The target is a UPF0236 family protein from Acetivibrio.

Target sequence: MYNSIQHFIEFGTKKIEKRIREFIQEKKDLADLVLGLQEELNALGRDITAEILEDMDDYLRNSTSRKTHWEIVRKDRTEILTSFGPVSFERTYFI

Starting nanobody, numbered sequentially along the chain like the target: DVQLVESGGGLVQPGGSLRLSCAASESIFRHNIMAWYRQGPGEQRELVAVIKRDGSADYADSVKGRFTISRDNAKNMVYLLMSNLRPEDTAVYYCNRLKDGPWGQGTQVTVSS

Modelled complex:
Amino acid sequence: MYNSIQHFIEFGTKKIEKRIREFIQEKKDLADLVLGLQEELNALGRDITAEILEDMDDYLRNSTSRKTHWEIVRKDRTEILTSFGPVSFERTYFI
Amino acid sequence: DVQLVESGGGLVQPGGSLRLSCAASESIFRHNIMAWYRQGPGEQRELVAVIKRDGSADYADSVKGRFTISRDNAKNMVYLLMSNLRPEDTAVYYCNRLKDGPWGQGTQVTVSS
């Protein structure tokens, strides 16, 4: 199971349930519910995106083809803007 | 090539405090989510706390309000500050990312009178 999905199962679901309880039991604004849900889903989307990009970079770093033909030159932390918000991940460069 | 080294455990009285440290290899620490787990005698390993690279953290209900997870991204270190310790906190503590193994040796925490 992906780390981002496991984290959401353990903690994200509880945060969503809390938002639902607040809306129903405390009669909070519908806008508060929708914004809270969007916040949790965007966090999940960012976490999944970062994990997949880092897993792909891990694959390249550890592949037999890379080890045979290329040397690691540097590693940079990169940020991209997505519809979920900014996503940070480490990228490896080769020579 | 050493992947995970936990330290800082020991024997402490109920109500006491300990700070655990975890040195992680770069290949593990580069991932977004790091975690502390614990395993008590005869029990399964259970998730205690998680922290993302941005510093946001989540805690198991049993430790919320008593434990604080933190990380130093420059040093590839994760910490667990444990306060108001109880006998049920007695366990071997492990750090890892949320993915399956590999595991370090862990660090023993014993809370006893």

All structures and binding effects described here were computed, and none was measured.

Trial 1 combined H31R in the binder's CDR1 with K99Q in CDR3, and the modelled interface improved. H31 had hydrogen-bonded to target D58, whereas arginine lay against target E54 and D55 and formed salt bridges with D55 and D58. Position 99 only grazed target N3 in either form. A long cation plausibly suited this acidic helical surface, though neither edit was tested alone. The variant became the current lead.

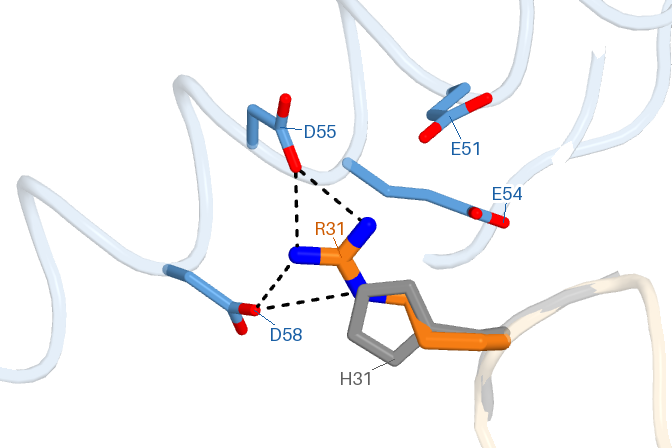
H31R beside target E51, E54, D55 and D58, with the old side chain gray, the new one orange and target residues blue. Only one of the repeated predictions is pictured each time, with dashes for its possible hydrogen bonds; the text counts only contacts that most of the models share.

In trial 2, L98Y in CDR3 left the modelled interface essentially unchanged. Tyrosine kept leucine's contacts with target N3, Q6 and H7 and added a hydrogen bond to E10. Binder V50 lost touch with H7, perhaps offsetting that gain, and the edit was not kept.

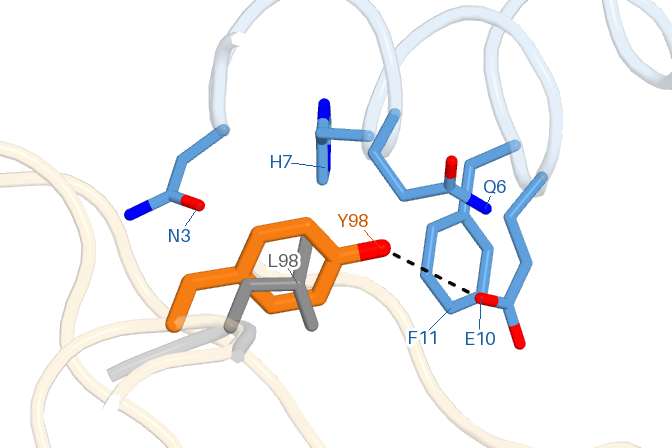
L98Y with target N3, Q6, H7, E10 and F11.

Trial 3 paired R30Q in CDR1 with K52R in CDR2, and the modelled interface deteriorated. R30 had formed salt bridges with target D57, D58 and E90, which neutral glutamine gave up while hydrogen-bonding to R77. R52 preserved the bridge to target D47 but approached the like-charged K15. Binder E26 also lost its bridges to target R61 and K75. Either edit could have been responsible, and both were dropped.

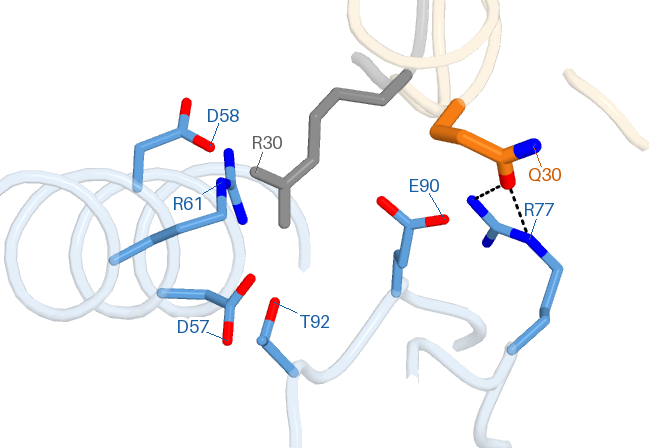
R30Q among target D57, D58, R61, R77, E90 and T92.

With R31E, D58Q in CDR2 and L98N in trial 4, the modelled interface deteriorated sharply. No reliable pose emerged, so the new contacts were unknown. Glutamate would have faced the acids that R31 had paired with, glutamine could not replace binder D58's salt bridge to target K15, and asparagine offered less nonpolar surface than leucine.

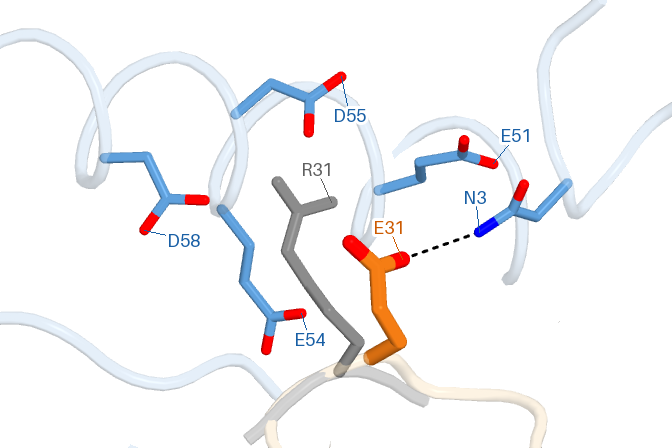
R31E with target N3, E51, E54, D55 and D58.

Trial 5 made the single CDR1 edit I33M, which improved the modelled interface. Isoleucine had touched only target H7, while methionine also reached N3, S4 and D47. Its longer, flexible chain probably filled the space between these helical residues better. Nearby, binder R30 gained a hydrogen bond to target T92, R31 gained a salt bridge to E54, and N32 traded its bond to D47 for a backbone bond to E54. This became the current lead.

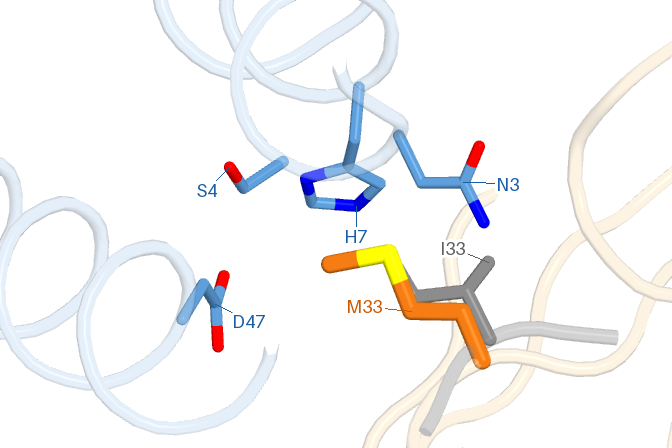
I33M with target N3, S4, H7 and D47.

Trial 6 introduced R31S, D58E and Q99K, and the modelled interface deteriorated greatly. Serine abandoned the bridges to target E54, D55 and D58. Binder E58 still paired with target K15 and touched F11 but lost the hydrogen bond to H7, while position 99 remained peripheral. The missing arginine was a likely contributor, though not an isolated one.

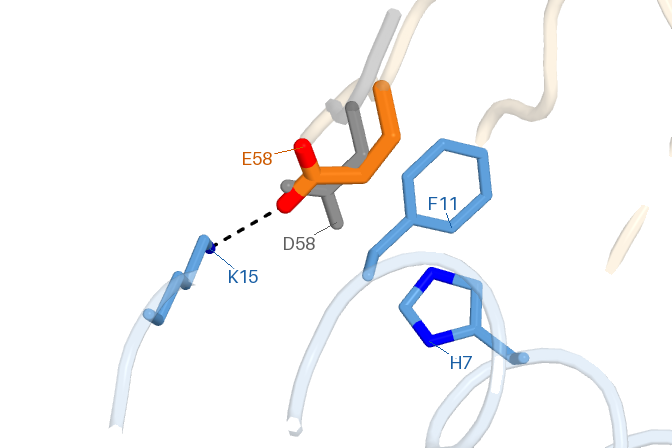
Binder edit D58E with target H7, F11 and K15.

D100Y in CDR3, the only edit of trial 7, caused a large deterioration in the modelled interface. Neither residue made a lasting contact with the target, so direct contacts did not explain the result. Elsewhere, binder E26 lost its bridge to target R61, and R30 came near the like-charged K75, hinting at an indirect change in loop shape or docking.

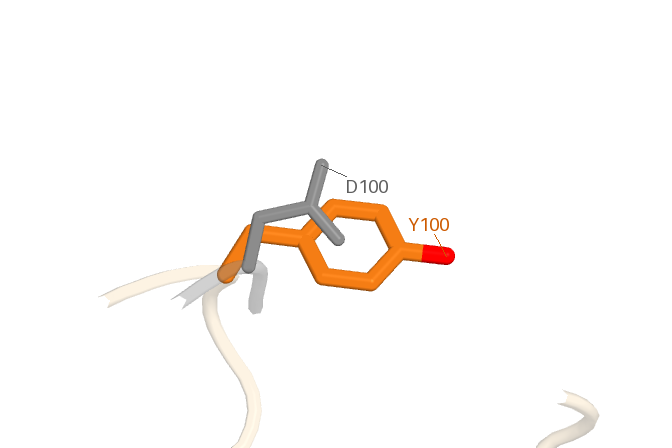
D100Y, with the old binder superimposed on the new pose and no target residue near enough to draw.

In trial 8, R30E, K52V and D58R together made the modelled interface deteriorate severely. The variant could not be placed with confidence. Each edit removed a charge that had complemented the target: R30 at D57, D58 and E90, K52 at D47, and binder D58 at K15. The reversals at 30 and 58 presumably added repulsion.

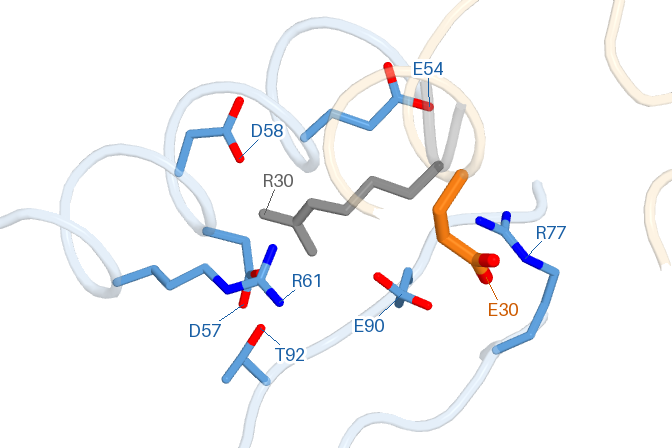
R30E, superimposed on the earlier design's pose, with target D57, D58, R61, R77 and E90.

Trial 9 tested Y59R in CDR2, and the modelled interface held steady. Both side chains merely brushed target F11, suggesting that this position contributed little directly. The current lead kept its tyrosine.

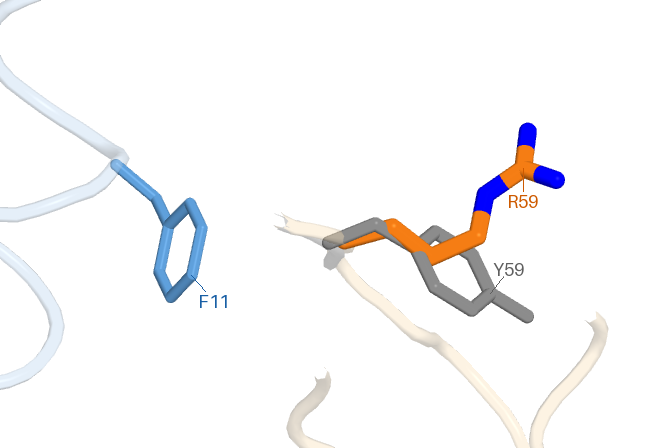
Y59R near target F11.

L98R, in trial 10, made no appreciable difference to the modelled interface. Arginine retained the contacts with target N3 and H7, hydrogen-bonded to both (to N3 through the backbone) and formed a salt bridge with E10. However, binder M33 lost contact with N3, and V50 with F11. Added polar bonds did not amount to a net gain, and leucine stayed.

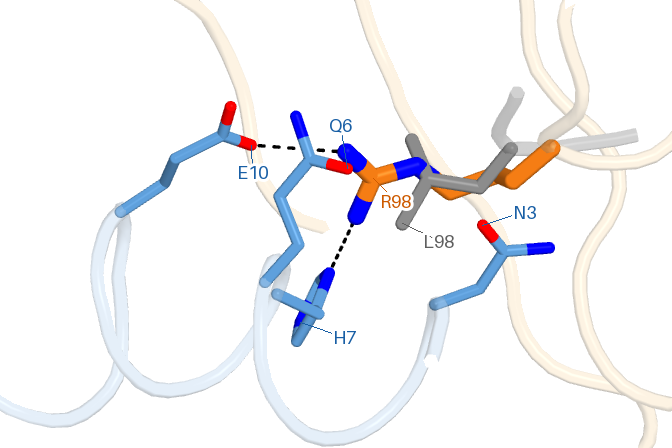
L98R with target N3, Q6, H7 and E10.

Trial 11 brought together V50L, D58E and Y59S, all in CDR2, and the modelled interface deteriorated markedly. The contacts offered little explanation: L50 still rested against target H7 and F11, E58 kept the aspartate's partners H7, F11 and K15, and position 59 stayed marginal. The longer side chains at 50 and 58 may have fitted less comfortably.

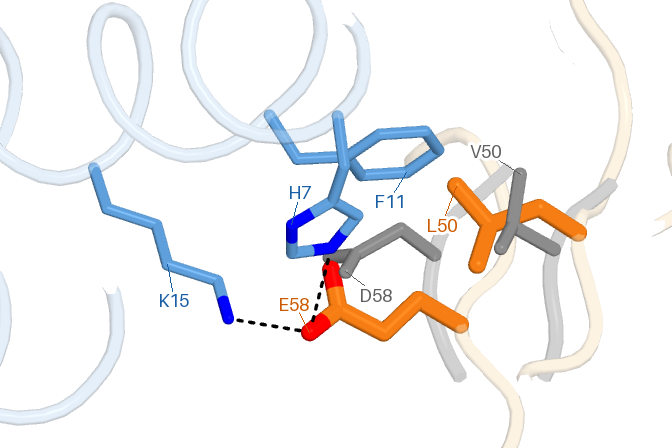
Binder edits D58E and V50L with target H7, F11 and K15.

Trial 12 changed K52N alone, and the modelled interface deteriorated steeply. Lysine had lain against target D47 and formed a salt bridge with it, whereas the shorter, neutral asparagine found no steady partner. Binder E26 and R30 also lost contacts with target R61. This suggested that the lysine's reach and charge helped seat the whole binder.

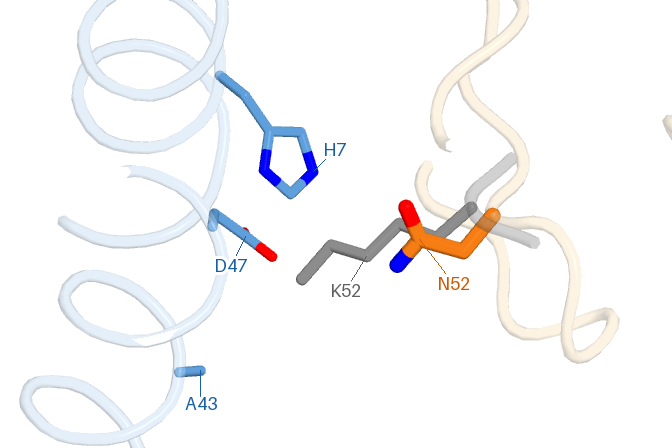
K52N with target H7, A43 and D47.

After R31H, R53Q in CDR2 and Q99K in trial 13, the modelled interface showed a large deterioration. Histidine touched target E54 and E90 but formed none of arginine's salt bridges. Glutamine removed the like-charge pairing of binder R53 with target R77, along with most of their contact. K99 gained a bridge to target D55, which evidently did not compensate for the losses.

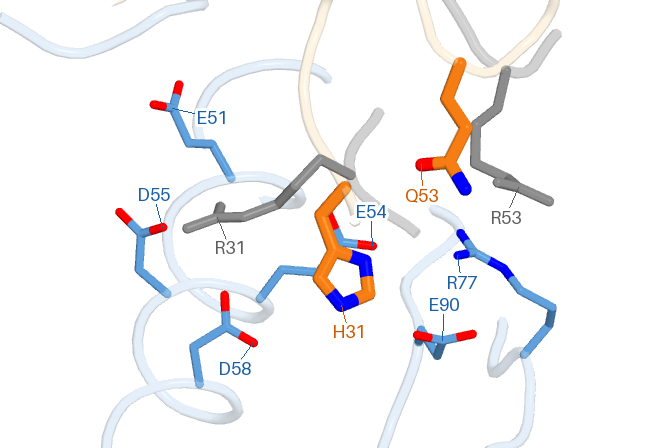
R31H and R53Q with target E54, D55, D58, R77 and E90.

Trial 14 combined R30K, V50T and L98V, and the modelled interface deteriorated. Lysine kept the bridge to target D58 but lost those to D57 and E90 and the hydrogen bond to T92, probably because it cannot span partners as arginine's broad guanidinium group does. T50 added a hydrogen bond to target H7, and V98 kept leucine's partners. Position 30 showed the clearest loss, without being tested separately.

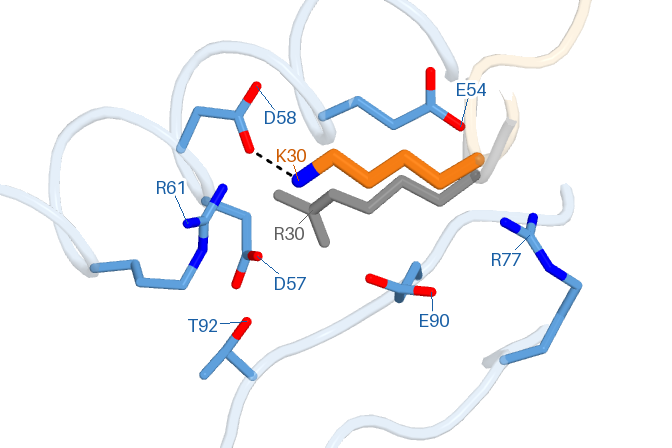
R30K among target D57, D58, R61, R77, E90 and T92.

The modelled interface also deteriorated with R31H and L98V in trial 15. Histidine touched target E54 and hydrogen-bonded to D58, in place of arginine's salt bridges, while valine touched Q6 instead of H7. Although the edits were confounded, the result agreed with a preference for arginine at 31.

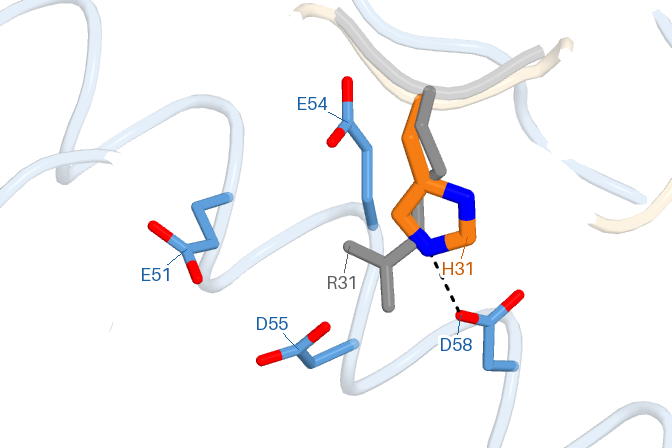
R31H with target E51, E54, D55 and D58.

Trial 16 applied V50L, D58Y and L98T, and the modelled interface deteriorated heavily. Binder Y58 lay against target H7 and F11 but gave up the hydrogen bond to H7 and the bridge to K15. L50 lost F11, and the small, polar T98 scarcely reached N3. Both charge pairing and nonpolar contact along this helix appeared to suffer.

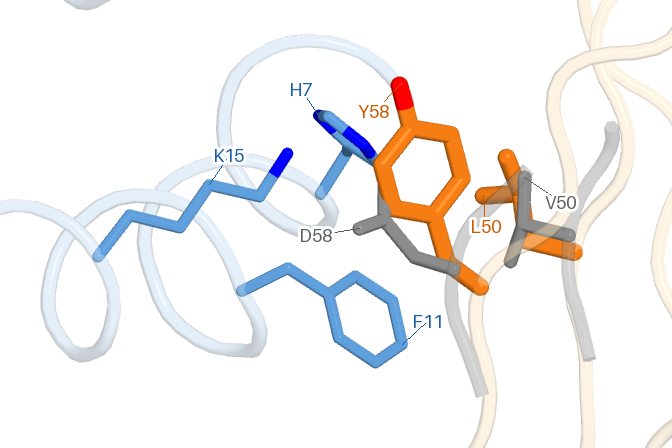
Binder edits D58Y and V50L with target H7, F11 and K15.

Trial 17 joined R53H and D54S in CDR2 with L98Y, and the modelled interface improved. Histidine stayed against target R77 and replaced the like-charge pairing with a hydrogen bond, a plausible benefit. Binder position 54 had no steady contact before or after. Y98 kept N3 and H7, added a backbone bond to N3 and reached target Q6, as did Q99. L98Y alone had been neutral in an earlier background, but no single edit could be credited here. All three were kept.

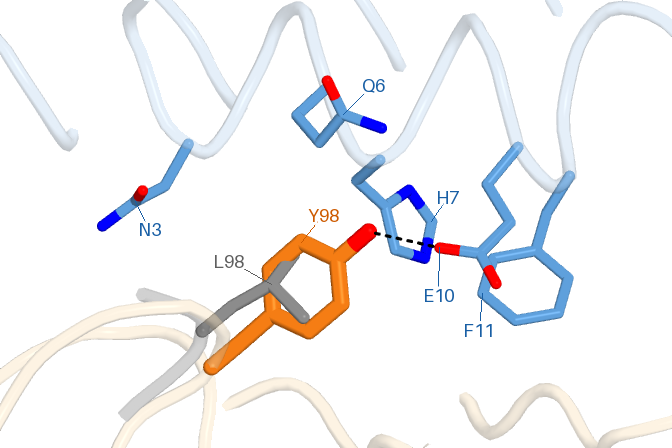
L98Y with target N3, Q6, H7, E10 and F11.

This variant was the best overall. It carried H31R, I33M, R53H, D54S, L98Y and K99Q, and its confidently modelled interface was greatly improved over the start.

Final sequence: DVQLVESGGGLVQPGGSLRLSCAASESIFRRNMMAWYRQGPGEQRELVAVIKHSGSADYADSVKGRFTISRDNAKNMVYLLMSNLRPEDTAVYYCNRYQDGPWGQGTQVTVSS

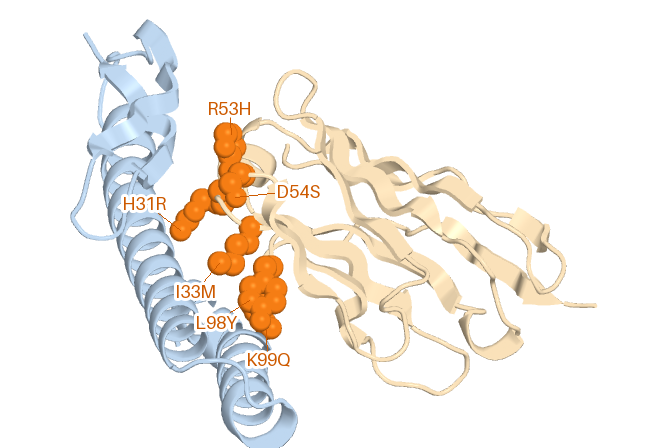
The final complex, with the target pale blue, the binder pale orange and side chains differing from the start as orange spheres.

The predictions favored a binder that met the target's acids with long cations: arginine at 30 for D57, D58 and E90, arginine at 31 for E54, D55 and D58, and lysine at 52 for D47. The target's basic residues were matched by binder E26 at R61 and K75, binder D58 at K15, and hydrogen-bonding H53 at R77. Along the target helix bearing H7 and F11, the favored side chains were flexible methionine at 33, compact valine at 50 and a sizeable residue at 98, where leucine, tyrosine and arginine performed alike. The predictions argued against removing or reversing the paired charges and against tyrosine at 100, despite its lack of direct contact. Less certainly, since those edits came in groups, they also disfavored enlarging 50 or 58 and shrinking 98.